Designing a minibinder against ubiquitin-related modifier 1

The target was ubiquitin-related modifier 1 from Laurasiatheria: MAAPLSVEVEFGGGAELLFDGVKKHQVTLPGQEEPWDIRSLLVWIKKNLLKERPELFIQGDSVRPGILVLVNDADWELLGELDYQLQDQDSILFISTLHGG

The starting binder was: SARRRRAALLFQLKYVRGKLEALIAEGLDESEEGVEEAKFRMFAAIYLAERYYKEAGSEQSARILEELEEAYDSGDVKKMLETVEDAIKELQ

The two are predicted to dock like this:
Amino acid sequence: MAAPLSVEVEFGGGAELLFDGVKKHQVTLPGQEEPWDIRSLLVWIKKNLLKERPELFIQGDSVRPGILVLVNDADWELLGELDYQLQDQDSILFISTLHGG
Amino acid sequence: SARRRRAALLFQLKYVRGKLEALIAEGLDESEEGVEEAKFRMFAAIYLAERYYKEAGSEQSARILEELEEAYDSGDVKKMLETVEDAIKELQ
Repeated sequence: MAAPLSVEVEFGGGAELLFDGVKKHQVTLPGQEEPWDIRSLLVWIKKNLLKERPELFIQGDSVRPGILVLVNDADWELLGELDYQLQDQDSILFISTLHGG
Repeated sequence: SARRRRAALLFQLKYVRGKLEALIAEGLDESEEGVEEAKFRMFAAIYLAERYYKEAGSEQSARILEELEEAYDSGDVKKMLETVEDAIKELQ
């Protein structure tokens, strides 16, 4: 059973437009049986924060190509990407770019 | 704090340096696909450089941001690498 987590979710590079222009979101993730990771965070974000045009943010079970993901200012590629297990007080930054990734 | 932003920028620049070096070593630096990959990596560095500049407000932080943006706009991966290397040297 994973305990509830408080994380900050931030959007930049225009991604915030899909979230009513709100850049920073303080998020409390409820306790659940499985540990929270970026994959399950994305499901939560889509259900709870995303306002429009989900194809501009999510592709499959991940972000669309061209979105940079930084966890505490480190590229998620260094941390296991979708499988990175969230820790309390993490800061997750999603930056939309015009590039293919 | 500016100190924390500086450290984050330095770490990201070292990561980007490795990515740009790999593109050049593979001969991809003049291809459309390689330039787009390089710009993707540079975008993260520029984003963190903006955060550093906002906290520090120094001539150094402003110069680093400006030079990274110029290299990004140029589309020249070798210039991007040179600029990233210069920024690392400045911040160490």

All structures were computer models, and all binding outcomes were predicted from them rather than measured.

Round 1 made the binder edit Tyr47→Phe in helix 2, where the tyrosine lay against target Gly12, Leu93 and Ile95. Predicted affinity came out level with the reference, the best design so far, which at this point was the starting binder. Phenylalanine touched the same residues, so the hydroxyl probably added little on this nonpolar patch. Only improvements were carried forward, and tyrosine stayed.

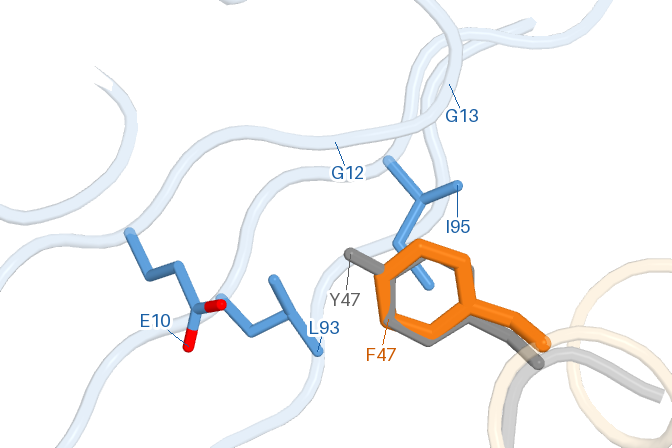
Tyr47→Phe, with the old side chain in gray, the new one in orange, and target residues including Gly12, Leu93 and Ile95 in blue. Only one of the repeated predictions is pictured each time, with dashes for its possible hydrogen bonds; only those that persist from model to model count as bonds in the text.

Round 2 combined Tyr15→Leu, Arg51→Leu and Tyr72→Ile. In helix 1, Tyr15 rested on target Asp75 and Leu78 and hydrogen-bonded to Glu77. In helix 2, Arg51 formed salt bridges with target Glu10 and Asp73, and in helix 3, Tyr72 hydrogen-bonded to target His99. The predicted affinity trailed that of the reference. Leu15 kept the packing without the hydrogen bond, while Leu51 and Ile72 found no lasting partner. Lost polar contacts were a plausible cause, though no single edit could be blamed.

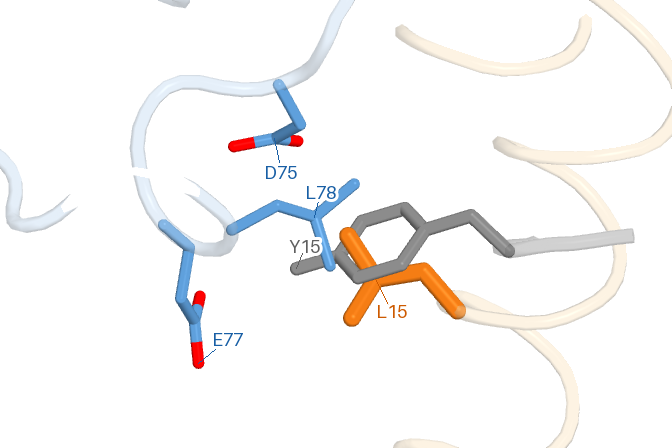
Tyr15→Leu beside target Asp75, Glu77 and Leu78.

Round 3 tried Tyr15→Phe, Glu67→Asp and Tyr72→Arg. Tyr15 met target Asp75, Glu77 and Leu78, Tyr72 met target His99, and the binder's Glu67, in helix 3, had no regular partner on the target. Here the edits lowered predicted binding. Phe15 covered the same residues as the tyrosine, but Arg72 and binder Lys39 both let go of His99, which may have contributed.

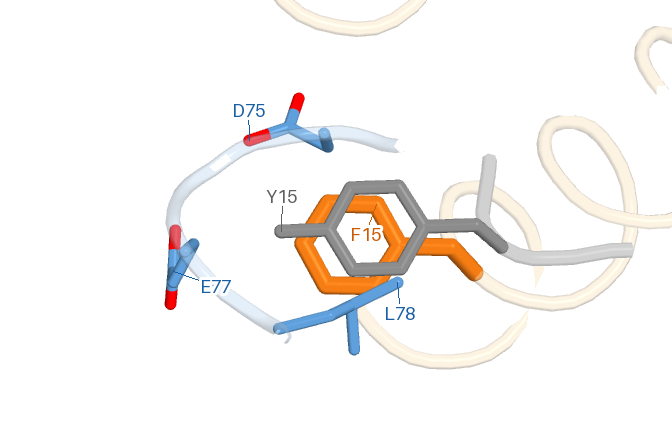
Tyr15→Phe with target Asp75, Glu77 and Leu78.

Round 4 brought Val16→Leu, Arg41→Lys and Tyr72→Lys. Val16 lay outside the interface, Arg41 in helix 2 paired with target Asp75 and Glu77, and Tyr72 held target His99. Computed affinity was about flat, and the reference stood. Lys41 preserved both salt bridges, suggesting that either positive side chain could serve. Neither Leu16 nor Lys72 engaged the target, so the bond from Tyr72 seemed dispensable, at least in this combination.

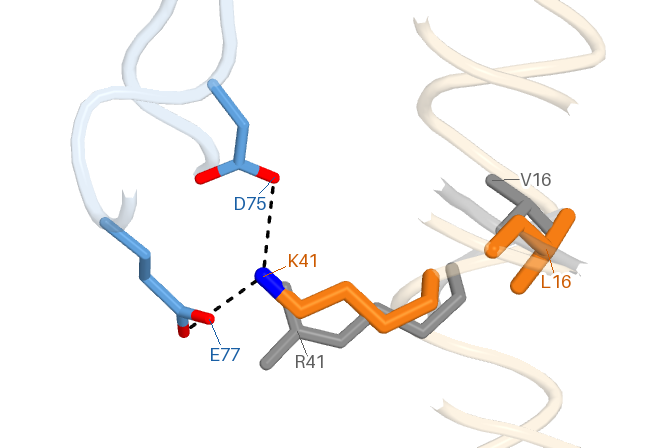
Arg41→Lys and Val16→Leu, shown with target Asp75 and Glu77.

Round 5 made Phe11→Glu, Tyr15→Asp and Arg51→Lys. Both helix 1 rings leaned on target Leu78, and Arg51 bridged target Glu10 and Asp73. The expected affinity fell far short of the reference. No reliable bound arrangement emerged, so new contacts could not be read. Two added carboxylates near the acidic target residues Asp75 and Glu77 may have been repelled.

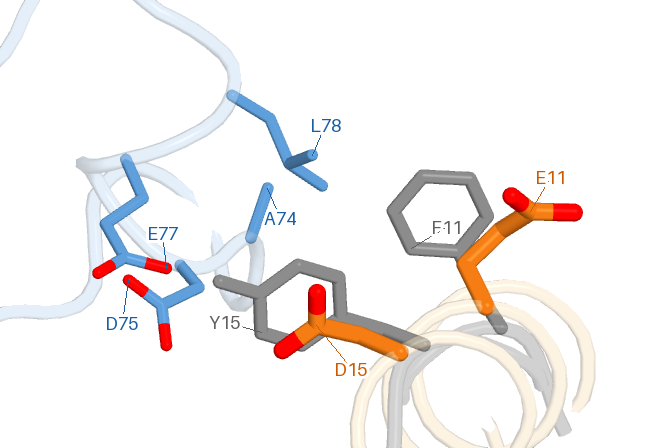
Tyr15→Asp and Phe11→Glu with target Ala74, Asp75, Glu77 and Leu78.

Round 6 joined Tyr15→Leu, Ala44→Lys and Tyr47→Val. Tyr15 bonded to target Glu77, Ala44 in helix 2 sat on target Leu68, and Tyr47 covered target Gly12, Leu93 and Ile95. Here modelled binding dropped. Lys44 gained salt bridges to target Asp75 and Glu77, but Leu15 only grazed the surface, and Val47 touched target Leu68 and Ile95 while giving up Gly12 and Leu93. The new charge pairs apparently did not make up for the two missing rings.

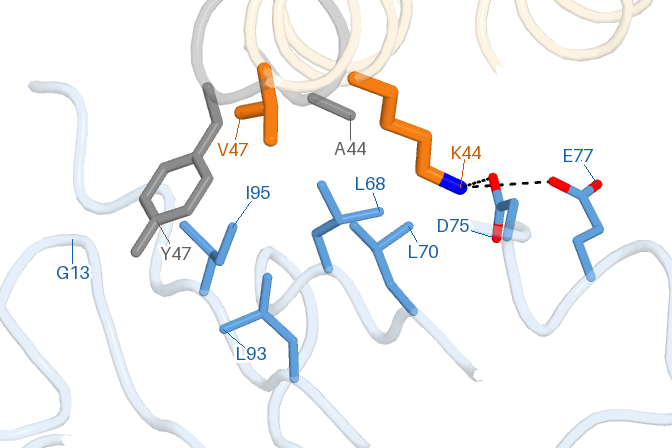
Tyr47→Val and Ala44→Lys with target Leu68, Asp75, Glu77, Leu93 and Ile95.

Round 7 tested Leu48→Lys alone, at a helix 2 position resting on target Leu70. Predicted affinity went sharply down. The binder could not be placed with confidence, probably because a charged amine is costly to bury where two leucines had met.

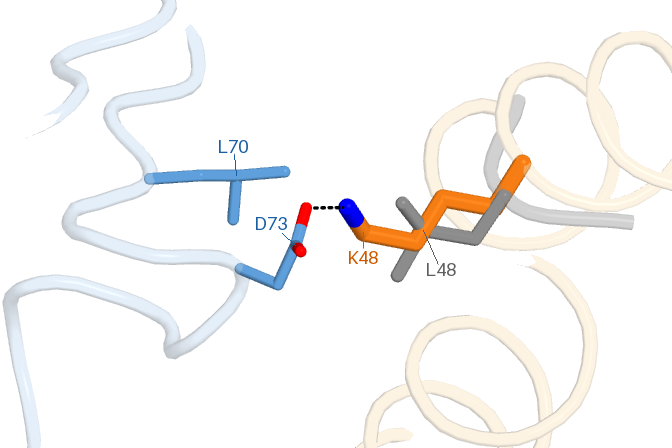
Leu48→Lys near target Leu70 and Asp73.

Round 8 made Lys19→Gln, Phe40→Tyr and Arg51→Val. Lys19 in helix 1 paired with target Glu77, and Arg51 with target Glu10 and Asp73. Phe40 in helix 2 spread over a target surface including Gly66, Leu68, Thr97 and His99. The computed affinity lagged far behind the reference. The bound position was uncertain. Removing two positive charges could explain this, as could adding a hydroxyl to a closely surrounded ring.

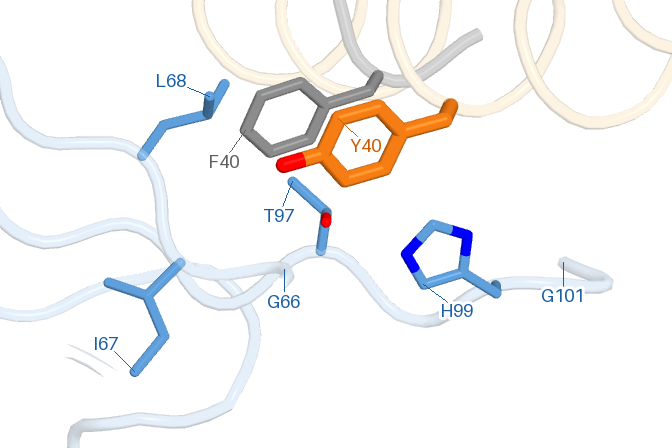
Phe40→Tyr among target Gly66, Ile67, Leu68, Thr97 and His99.

Round 9 tried Gln12→Lys in helix 1, where glutamine only brushed target Leu70, Asp73 and Asp75. Here the edit greatly lowered predicted binding. Lys12 formed a salt bridge with Asp75, while binder Phe40 lost target His99 and Gly101. These contacts did not readily explain so large a loss.

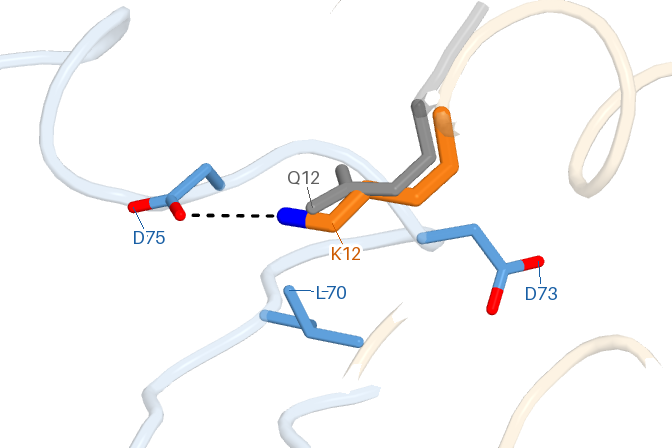
Gln12→Lys beside target Leu70, Asp73 and Asp75.

Round 10 made Ala44→Arg, replacing the methyl group that touched target Leu68. Modelled affinity was steeply down, and no dependable complex was found. Lysine had fitted here in round 6, albeit in a poorer design with other edits, so the bulkier arginine may have lacked room.

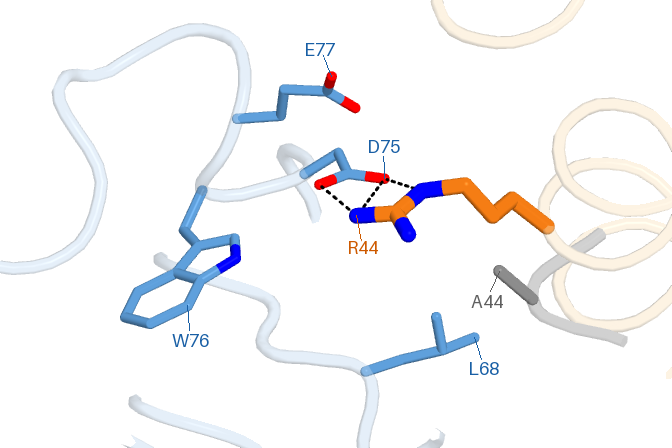
Ala44→Arg with target Leu68, Asp75, Trp76 and Glu77.

Round 11 combined Phe11→Asn, Tyr15→Phe and Glu67→Asp. Phe11 touched target Leu78, Tyr15 met target Asp75, Glu77 and Leu78, and binder Glu67 was outside the interface. The predicted affinity exceeded that of the reference, and this design became the new reference with all three edits. Phe15 lay across the tyrosine's former partners, while Asn11 and Asp67 made no persistent contact. Round 3 had shared two of these edits, so adding Asn11, keeping Tyr72, or both made the difference from that design. The contacts did not explain the gain.

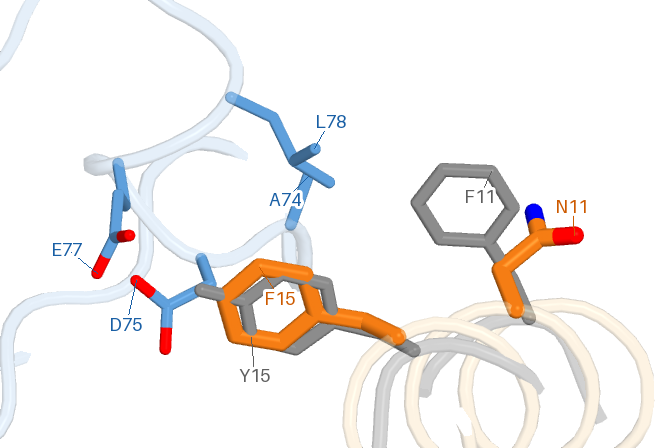
Tyr15→Phe and Phe11→Asn with target Ala74, Asp75, Glu77 and Leu78.

Round 12 tested Phe15→Val, replacing the ring over target Asp75, Glu77 and Leu78. Here expected binding fell heavily. Valine reached only Leu78, and binder Glu36, Lys39 and Phe40 all lost target His99. A short, branched side chain probably could not span this surface and let the binder shift.

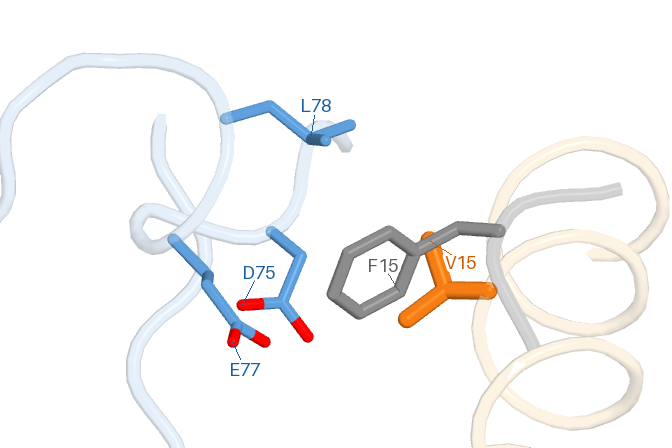
Phe15→Val beside target Asp75, Glu77 and Leu78.

Round 13 made Lys19→Leu at the lysine paired with target Glu77. Predicted affinity was down. Leucine found no stable partner, and a new hydrogen bond from binder Gln12 to target Asp75 apparently did not compensate for the lost charge pair.

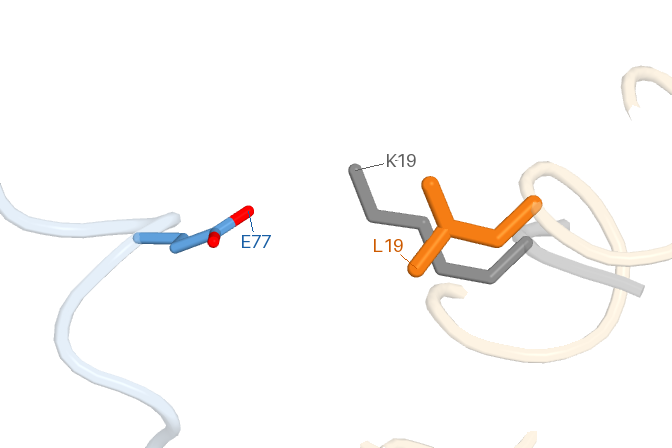
Lys19→Leu near target Glu77.

Round 14 grouped Gln12→Leu, Lys39→Ala and Arg41→Asn. Gln12 skimmed the target, Lys39 in helix 2 lay on target His99, and Arg41 bridged target Asp75 and Glu77. The modelled affinity trailed the reference by a wide margin. None of the new residues held on to the target, and binder Glu36 and Phe40 also lost His99. The missing salt bridges and the loosened hold on His99 were both plausible causes.

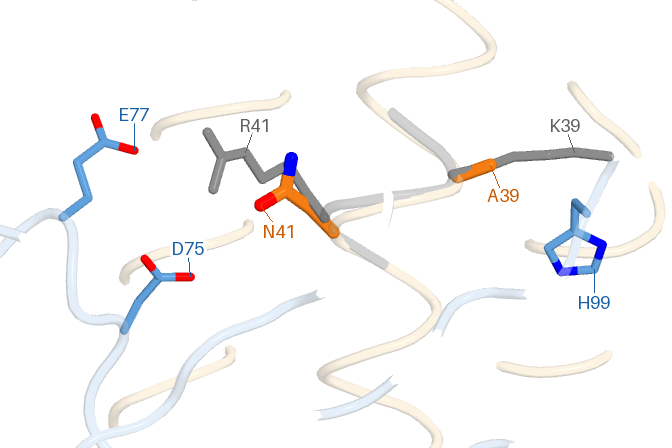
Arg41→Asn and Lys39→Ala with target Asp75, Glu77 and His99.

Round 15 tried Lys39→Arg at the residue lying against target His99. Here the edit kept predicted binding roughly steady and was not retained. Arginine made the same contact, suggesting that either long, basic side chain could lie along the histidine ring.

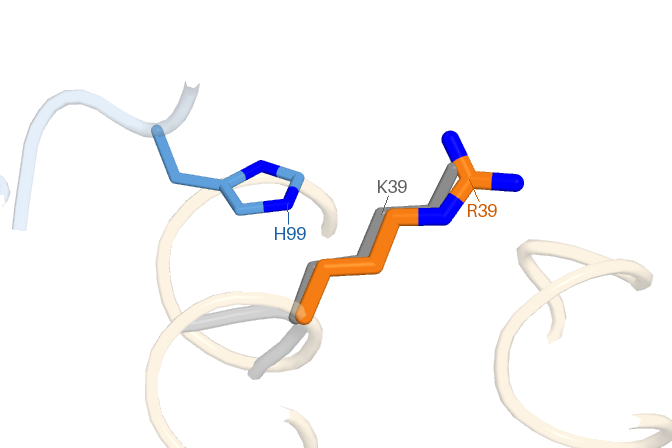
Lys39→Arg beside target His99.

Round 16 made Phe15→Arg, Lys19→Asn and Phe43→Thr. Phe15 covered target Asp75, Glu77 and Leu78, Lys19 paired with Glu77, and Phe43 in helix 2 rested on target Leu68, Ile95 and Thr97. Computed affinity was far down. Arg15 bridged both acids and still touched Leu78, but Asn19 had no partner and Thr43 lost Ile95. The lost bridge at position 19 probably contributed, as in round 13, though the three effects could not be separated.

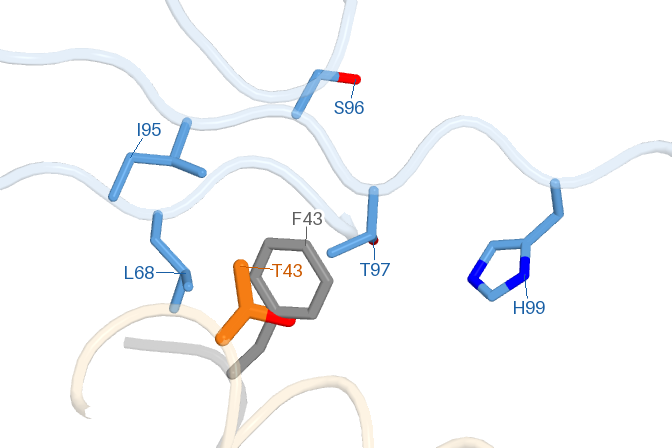
Phe43→Thr with target Leu68, Ile95 and Thr97.

Round 17 isolated Arg41→Asn, at the arginine paired with target Asp75 and Glu77. The predicted affinity lay far below that of the reference. The short, neutral asparagine lost both salt bridges with no other contact changing. Together with the tolerated lysine of round 4, this pointed to a need for positive charge on a long side chain.

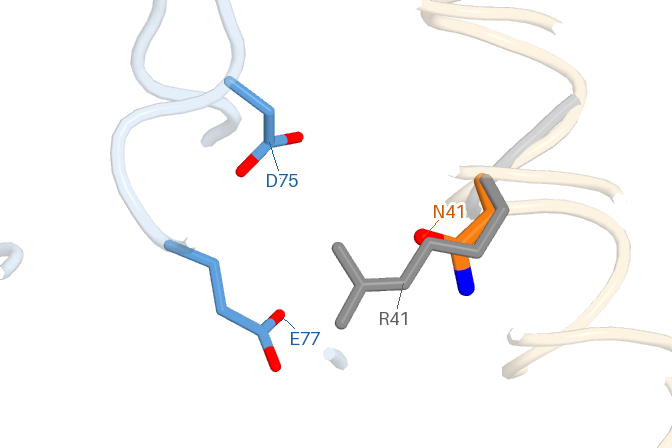
Arg41→Asn beside target Asp75 and Glu77.

Round 18 tested Phe43→Val, at the ring on target Leu68, Ile95 and Thr97. Here the edit raised predicted binding and entered the reference. Valine kept Leu68 and Thr97, and binder Ala44 moved from target Leu68 to Leu70. A compact nonpolar group may have let helix 2 settle better. The similarly shaped threonine had made the same contacts in round 16, where its hydroxyl or the accompanying edits may have hidden any benefit.

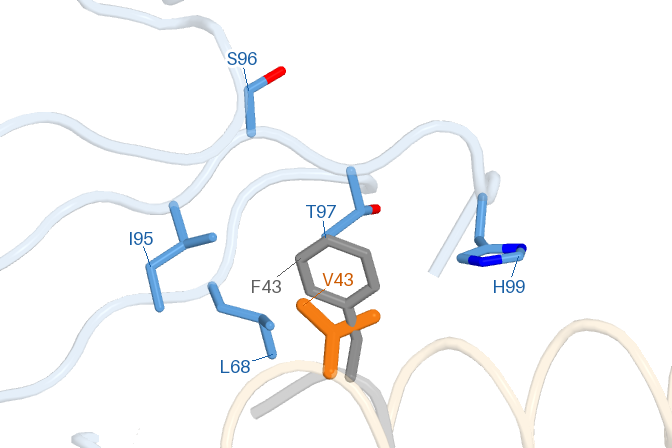
Phe43→Val with target Leu68, Ile95 and Thr97.

Round 19 made Ala8→Tyr in helix 1, where alanine touched target Asp73. Expected affinity was sharply down. Tyrosine still touched Asp73, but binder Ala44 and Leu48 both lost target Leu70, as though the large ring had propped the proteins apart.

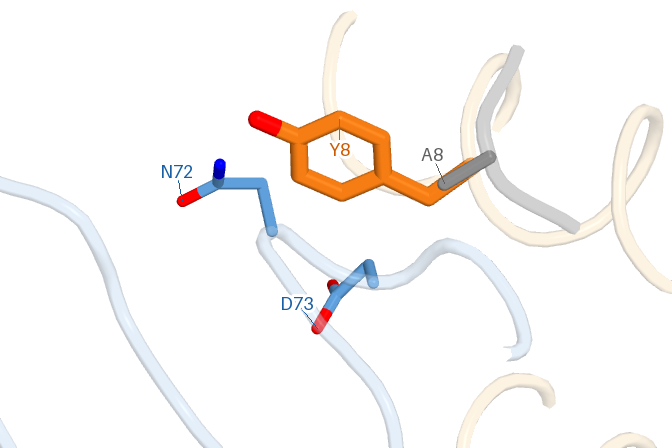
Ala8→Tyr near target Asn72 and Asp73.

The best design came from round 18 and carried Phe11→Asn, Tyr15→Phe, Phe43→Val and Glu67→Asp. It was predicted to bind better than the start, with a confidently modelled interface.

Its sequence was: SARRRRAALLNQLKFVRGKLEALIAEGLDESEEGVEEAKFRMVAAIYLAERYYKEAGSEQSARILEDLEEAYDSGDVKKMLETVEDAIKELQ

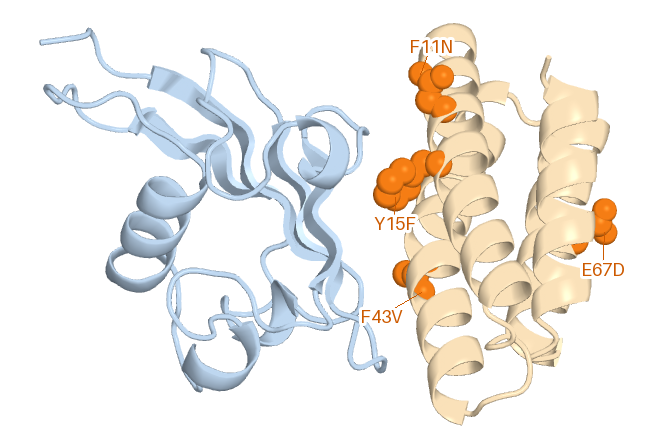
The whole final complex, with the target in pale blue, the binder in pale orange and the side chains that differ from the start as orange spheres.

Overall, the predictions favored positive side chains facing the target's acids. In the best design, binder Arg4 and Arg5 paired with target Asp73, binder Arg51 with target Glu10 and Asp73, and binder Lys19 and Arg41 with target Glu77. Single edits supported this at positions 19 and, most strongly, 41.

They also favored nonpolar side chains of suitable size: phenylalanine at binder position 15 over target Leu78, valine at 43 on target Leu68 and Thr97, an aromatic ring at 47 on target Leu93 and Ile95, and leucine at 48 on target Leu70, with small alanines at 8 and 44. Binder Phe40, never edited alone, joined Glu36, Lys39 and Tyr72 around target His99.

The predictions disfavored bulk at binder positions 8 and 44, a short side chain at 15, and loss of charge at 19 or 41. They also disfavored new positive charges at 12, 44 and 48, so even on this acidic surface an extra salt bridge was no guarantee of better predicted binding.